# Editing an antibody Fv against a STAS/SEC14 domain-containing protein

The target is a STAS/SEC14 domain-containing protein from Bacteriovoracales.

Target sequence: MFEVKESSANYLDVKVTGKVDKAEYRKILTELEDKLKFTDEVDLLVDMSDLDKMTFGAMWEDLKFDVKNFRVIRKFAIIGNEDDRGVLATISEPFVTDEARFFPISKVESARSWIK

Starting Fv, with heavy (HC) and light (LC) chains each numbered sequentially: VH: EVQLVESGAEVKKPGASVKVSCKASGYTFTEYHIHWVRQAPGQRLEWMGWISAFSGYTKYSQKFQDRVTITRDTSASTAYMELSSLRSEDTAIYYCARQEPIPLEDNEYRYVPLLKYWGQGTLVTVSS VL: QSALTQPASVSGSPGQSITISCTGTSSDVGNLKYVSWFQQHPGKAPKLMLYDVSKRPSGVSSRFSGSKSGNTASLTISGLQAEDEADYYCSSEAGRRSTVFGGGTKLTVL

Structure prediction before any mutation:
């Protein structure tokens, strides 16, 4: 499930919990595409701390196909569990034009401060 | 143990193409980017580009973008660099290198170019 | 590439400290926010000595230190040893996730 925490002209802040619905994931991509009508790049924060690992695998296979052509994220902040940081951070790199950072759950405030 | 093993030395004529391979082992290949860097004899290191092993996305140096193609084969854990329209000044050692995440304090990480693990280098000689 | 300038050579005697500079000459390298330093012995691949201006990877001697002031990064080698004789390269991000290397500095230990 995706929950939009904040959305502005060039910024999107979402939380991912439990199981990922393909329709919900595509709605987030549509919101990014809508922002790109008015800006060249978007800053994105994704909190993956409550994401099911099995659901992550399925989302990754779909996301991998979609992100091949998606090069519009300027800054990308990933919040997750320290055990999964390598996988989560690696996923962000293909479509980021400036910088991606991983933050443990205890550093949510640092993530929001950095990306703003 | 992270290893990057490149293909053997090559001798080419002007106008030909060369394709160098970089086989990765000791880690999950799709989780990291691979950079290509060359060094002509007695000359500086020159960055050529990188590829995401994850998506196949590439970024090329402006100098090389018209002649270089970087690819990967995820089933073989191998990255490739192909340079076309070879000239004598393309005689160089060609290195692959893995981009590392930069650890910050308090278990934060940053993803910018940090090249810790390098292949052994592949000598490409271009002569008539 | 002219974006990072290094002296062509530096020299020092065993036990001395030496400093190698790396100066950004274009807006593409900004203020050298994320500078790395590499050591290269003849016939060998480059070895990462410092990253993020001043951080050492594990296994790199504390004799190697880094700093930055304005558009100039510096590599300092203290307690110079014969095995420090090598070529040294700085590198930096150069806009939109490109990379650039400095021209290299040959360190001679006399």
């Amino acid at each position: 499930m995706f929950e939009v925490k904040e959305s502005s002209a060039n910024y999107l802040d979402v939380k991912v919990t439990g199981k990922v619905d393909k329709a919900e994931y595509r709605k987030i991509l549509t919101e990014l595409e809508d922002k790109l009508k008015f800006t060249d790049e978007v800053d994105l924060l994704v909190d993956m701390s409550d994401l099911d690992k099995m659901t992550f695998g399925a989302m990754w296979e779909d996301l991998k196909f979609d992100v091949k052509n998606f090069r519009v994220i300027r800054k990308f902040a990933i919040i997750g569990n320290e055990d999964d940081r390598g996988v989560l951070a690696t996923i962000s790199e293909p479509f980021v034009t400036d910088e991606a950072r991983f933050f443990p759950i205890s550093k949510v405030e640092s993530a929001r401060s950095w990306i703003k | 143990e992270v290893q990057l093993v490149e293909s053997g030395a090559e001798v080419k004529k002007p106008g030909a193409s060369v394709k160098v391979s970089c086989k990765a082992s000791g880690y999950t290949f799709t989780e990291y980017h691979i950079h290509w860097v060359r060094q002509a004899p007695g000359q500086r290191l020159e960055w050529m580009g990188w590829i995401s092993a994850f998506s196949g996305y590439t970024k090329y140096s402006q100098k090389f973008q018209d002649r270089v193609t970087i690819t990967r084969d995820t089933s073989a854990s191998t990255a490739y660099m192909e340079l076309s329209s070879l000239r004598s000044e393309d005689t160089a050692i060609y290195y692959c290198a893995r981009q590392e995440p930069i650890p910050l304090e308090d278990n934060e990480y940053r993803y910018v170019p940090l090249l810790k693990y390098w292949g052994q280098g592949t000598l490409v000689t271009v002569s008539s | 590439q002219s974006a990072l300038t290094q002296p062509a050579s530096v020299s020092g005697s065993p036990g001395q400290s030496i400093t190698i500079s790396c100066t950004g000459t274009s807006s593409d390298v900004g203020n050298l926010k994320y500078v790395s330093w590499f050591q290269q012995h003849p016939g060998k691949a480059p070895k990462l000595m410092l990253y993020d201006v001043s951080k050492r990877p594990s296994g790199v001697s504390s004799r190697f230190s880094g700093s930055k002031s304005g558009n100039t990064a510096s590599l300092t080698i203290s307690g110079l040893q014969a095995e420090d004789e090598a070529d040294y390269y700085c590198s930096s991000e150069a806009g939109r996730r490109s990379t650039v290397f400095g021209g290299g500095t040959k360190l001679t230990v006399l």

All structures and binding outcomes here are computed predictions, not measurements.

## CDR-H3 and CDR-L1

What does HC E108D do in CDR-H3?

Prediction: The mutant is a far poorer predicted binder than the starting design. HC E108 rests against target F103, whereas with aspartate the complex cannot be modelled confidently. The charge is unchanged, so glutamate's extra reach probably matters.

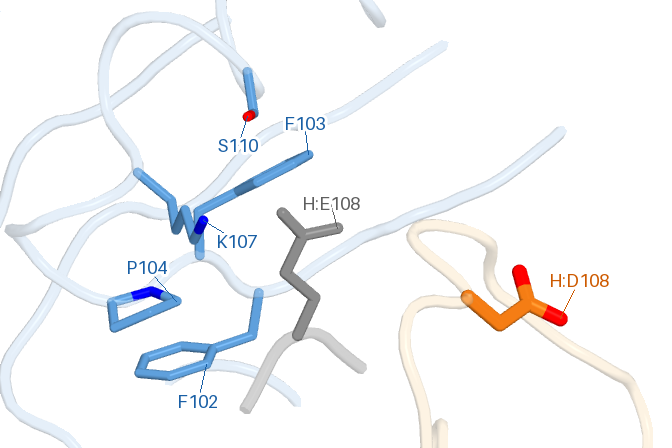
HC E108D overlaid on the earlier pose, with the old side chain gray, the new one orange and target residues, including F103 and K107, blue. Here and below, any dashes link polar atoms that lie close in one sampled model; the text follows the consensus of the predictions, so the two can differ.

How does LC Y34K fare in CDR-L1?

Prediction: Predicted affinity decreases sharply. LC Y34 hydrogen-bonds to target E99. Lysine could in principle pair with that acid, yet no reliable binding arrangement emerges. The rigid ring may position its hydroxyl in a way a flexible amine cannot imitate.

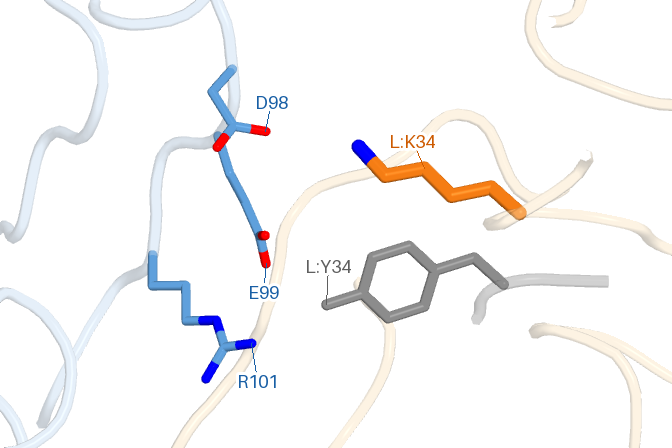
LC Y34K beside target D98, E99 and R101.

What if HC E108K reverses a charge in CDR-H3?

Prediction: This edit is predicted to weaken binding greatly. The original glutamate lies against target F103, but the mutant's placement is uncertain. Repulsion from nearby target K107 is one possible cause.

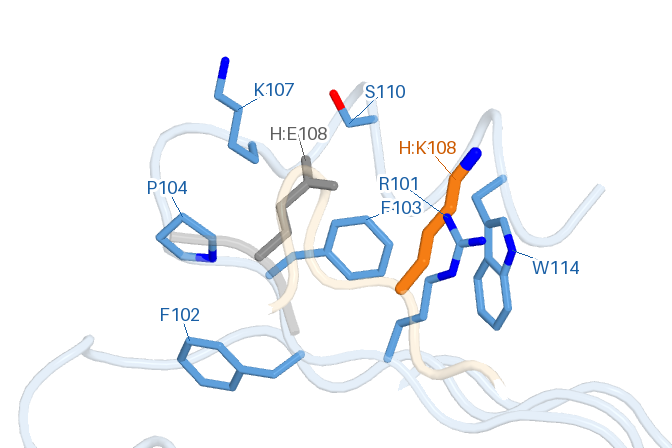
HC E108K overlaid on the earlier pose, with target F103, K107 and S110.

And HC Y109R, one position along?

Prediction: Predicted affinity decreases steeply, so the starting Fv remains the working design. HC Y109 sits against target R85 and F102, hydrogen-bonds to R85 and pairs backbones with F102. Arginine gives no dependable model, perhaps because it removes the ring and brings a positive charge toward target R85.

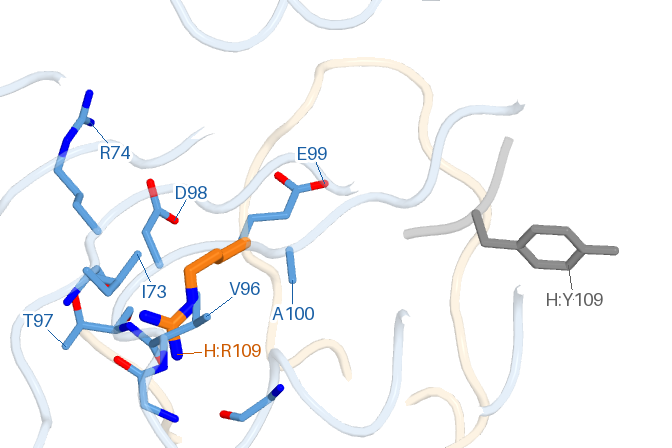
HC Y109R overlaid on the earlier pose, with target E93, D98 and E99.

## CDR-H2 and CDR-H1

What follows from HC S55I in CDR-H2?

Prediction: The mutant is a better predicted binder and becomes the working design. Serine touches target P94, while isoleucine reaches target W60 and I91, a hydrophobic patch that plausibly suits it. Elsewhere, LC K33 gains a salt bridge to target D98, HC E31 loses target V87 and T90, and HC F54 leaves target W60, so the benefit may not be purely local.

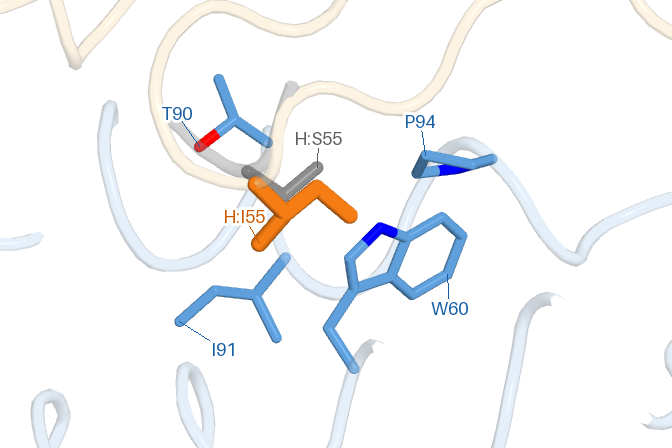
HC S55I, with the old binder overlaid on the new pose, near target W60, I91 and P94.

How does HC H33S affect CDR-H1?

Prediction: The edit is predicted to strengthen binding and joins HC S55I in the working design. Histidine leans on target T90 and hydrogen-bonds to target E93. Serine keeps only the hydrogen bond, and LC R97 stops packing against that glutamate. A small donor may satisfy target E93 with less crowding, though the contacts alone do not explain the gain.

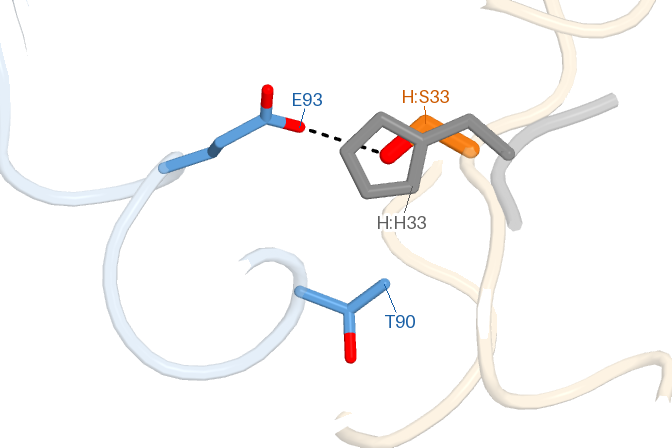
HC H33S beside target T90 and E93.

## The middle of CDR-H3

What happens with HC E108S?

Prediction: Predicted affinity decreases. Serine still touches target F103, but HC D106 loses its salt bridge and packing with target K107, and HC N107 no longer packs against target E82. Together with the aspartate and lysine mutants, this suggests that glutamate's length and charge both help seat the loop.

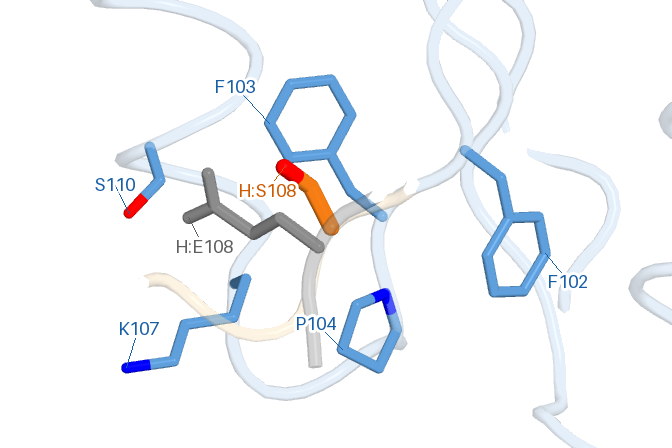
HC E108S near target F103, K107 and S110.

What comes of removing a side chain with HC N107G?

Prediction: Predicted affinity is essentially unchanged, and the working design keeps asparagine. Its hydrogen bond and packing with target E82 give way to glancing contacts with target E82, F102 and P104. That polar interaction may be worth little more than the bonds to water it replaces.

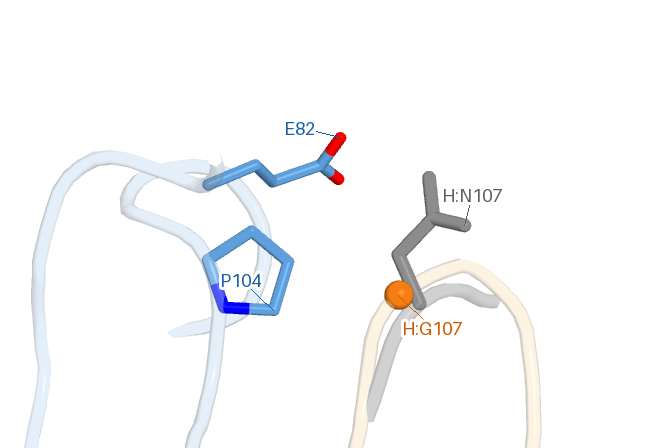
HC N107G with target E82 and P104.

## Heavy-chain loops along the target's helices and strand

How does HC Y57R fare in CDR-H2?

Prediction: This mutant is a poorer predicted binder. Tyrosine rests on target P94. Arginine keeps that contact, adds target R71 and F95, and hydrogen-bonds to the backbone of target K68. However, its charge sits close to target R71, and HC S52 loses a hydrogen bond to target T90. These costs may outweigh the added contacts.

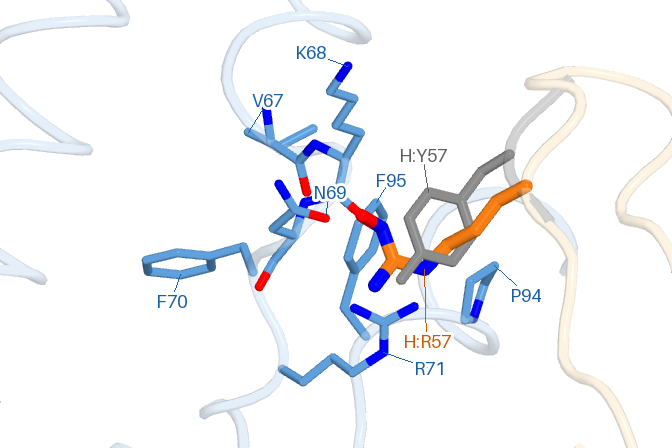
HC Y57R among target K68, R71, P94 and F95.

What does HC Y111D do in CDR-H3?

Prediction: It is predicted to weaken binding. Tyrosine lies against target A89, E93, A100 and F102. Aspartate retains the packing and backbone bond with target A100, but trades the rest for contact with target L88 and a hydrogen bond to S92. Placing a charge on this largely nonpolar surface is probably costly.

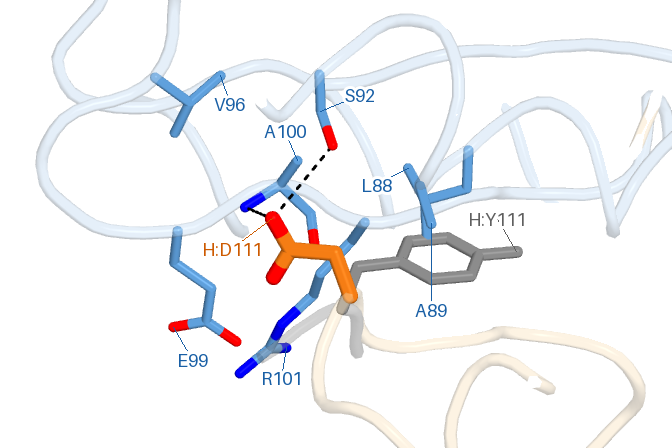
HC Y111D near target L88, A89, S92 and A100.

What if HC E31D shortens an acid in CDR-H1?

Prediction: Predicted affinity decreases. Both side chains touch target G86, and aspartate even adds a salt bridge to target K53. The contacts do not account for the decline.

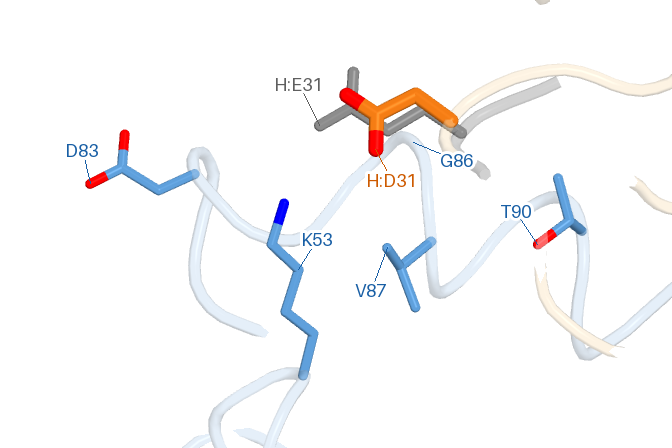
HC E31D beside target K53 and G86.

What is the effect of HC F54N in CDR-H2?

Prediction: The result is a far poorer predicted binder. Phenylalanine covers target V87 and I91, while asparagine meets only target T90. A small polar amide presumably cannot replace the ring on this hydrophobic stretch of helix.

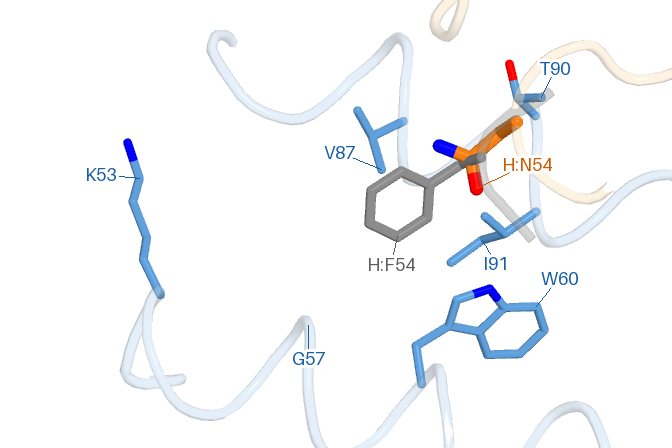
HC F54N with target V87, T90 and I91.

How does HC Y111L compare in CDR-H3?

Prediction: Predicted affinity increases, and the edit enters the working design. Leucine keeps tyrosine's contacts with target A89, A100 and F102, including the backbone bond, and exchanges target E93 for R101. Next door, HC R110 stops packing against target E99. A compact hydrophobic residue seems to fit here more comfortably than a ring or an acid.

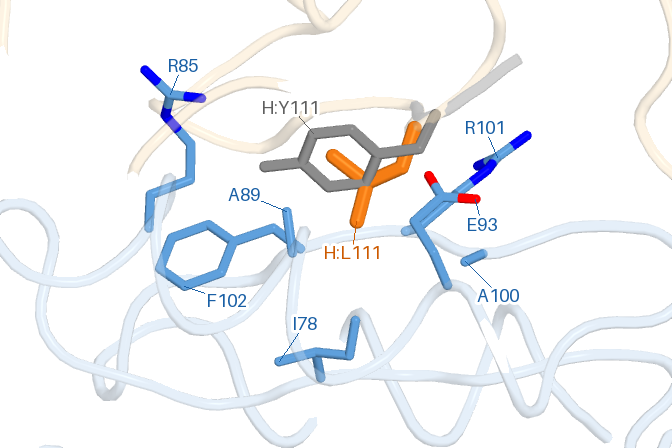
HC Y111L among target A89, A100, R101 and F102.

And HC L111W at the same position?

Prediction: This edit is predicted to weaken binding greatly, so leucine stays. Tryptophan touches the same target residues and keeps the backbone bond. HC R110 regains its packing with target E99, while HC F54 loses target M54. The contacts hardly explain so large a drop, but the bulky indole may strain the fit.

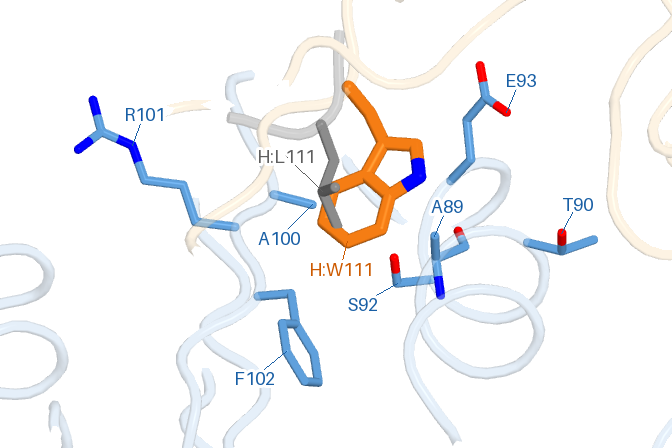
HC L111W among target A89, A100, R101 and F102.

## The whole interface

The best design carries HC H33S/S55I/Y111L. It is a far better predicted binder than the starting Fv, with a confidently modelled interface.

Final sequence: VH: EVQLVESGAEVKKPGASVKVSCKASGYTFTEYSIHWVRQAPGQRLEWMGWISAFIGYTKYSQKFQDRVTITRDTSASTAYMELSSLRSEDTAIYYCARQEPIPLEDNEYRLVPLLKYWGQGTLVTVSS VL: QSALTQPASVSGSPGQSITISCTGTSSDVGNLKYVSWFQQHPGKAPKLMLYDVSKRPSGVSSRFSGSKSGNTASLTISGLQAEDEADYYCSSEAGRRSTVFGGGTKLTVL

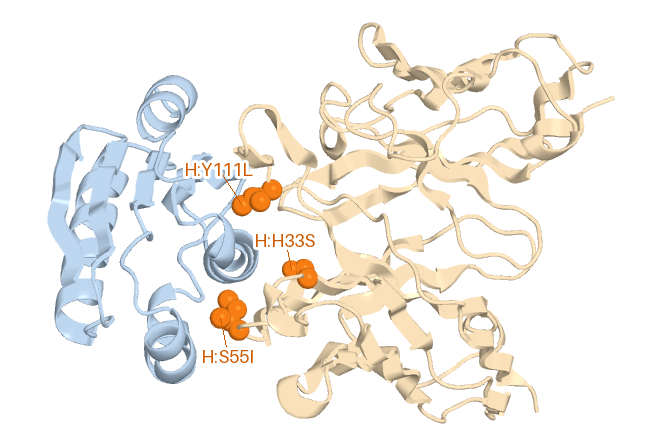
The final complex, with the target pale blue, the binder pale orange and the side chains of HC H33S/S55I/Y111L as orange spheres.

What does this target want from a binder?

The predictions favor hydrophobic side chains at HC 54 and 55, where phenylalanine and isoleucine cover target W60, V87 and I91. They also favor a CDR-H3 that pairs backbones with target F102 and A100, using tyrosine at HC 109 and a medium-sized hydrophobic residue at HC 111. Around these anchors, they prefer glutamate at HC 108 and HC 31, a small polar residue at HC 33, and tyrosines at HC 57 and LC 34, facing target P94 and E99 respectively. HC 107 tolerates glycine.

The models argue against positive charges at HC 57, 108 and 109, all near basic target residues, and against lysine at LC 34. They also disfavor shortening either glutamate, a small polar residue at HC 54 or 108, and an acid or extra bulk at HC 111.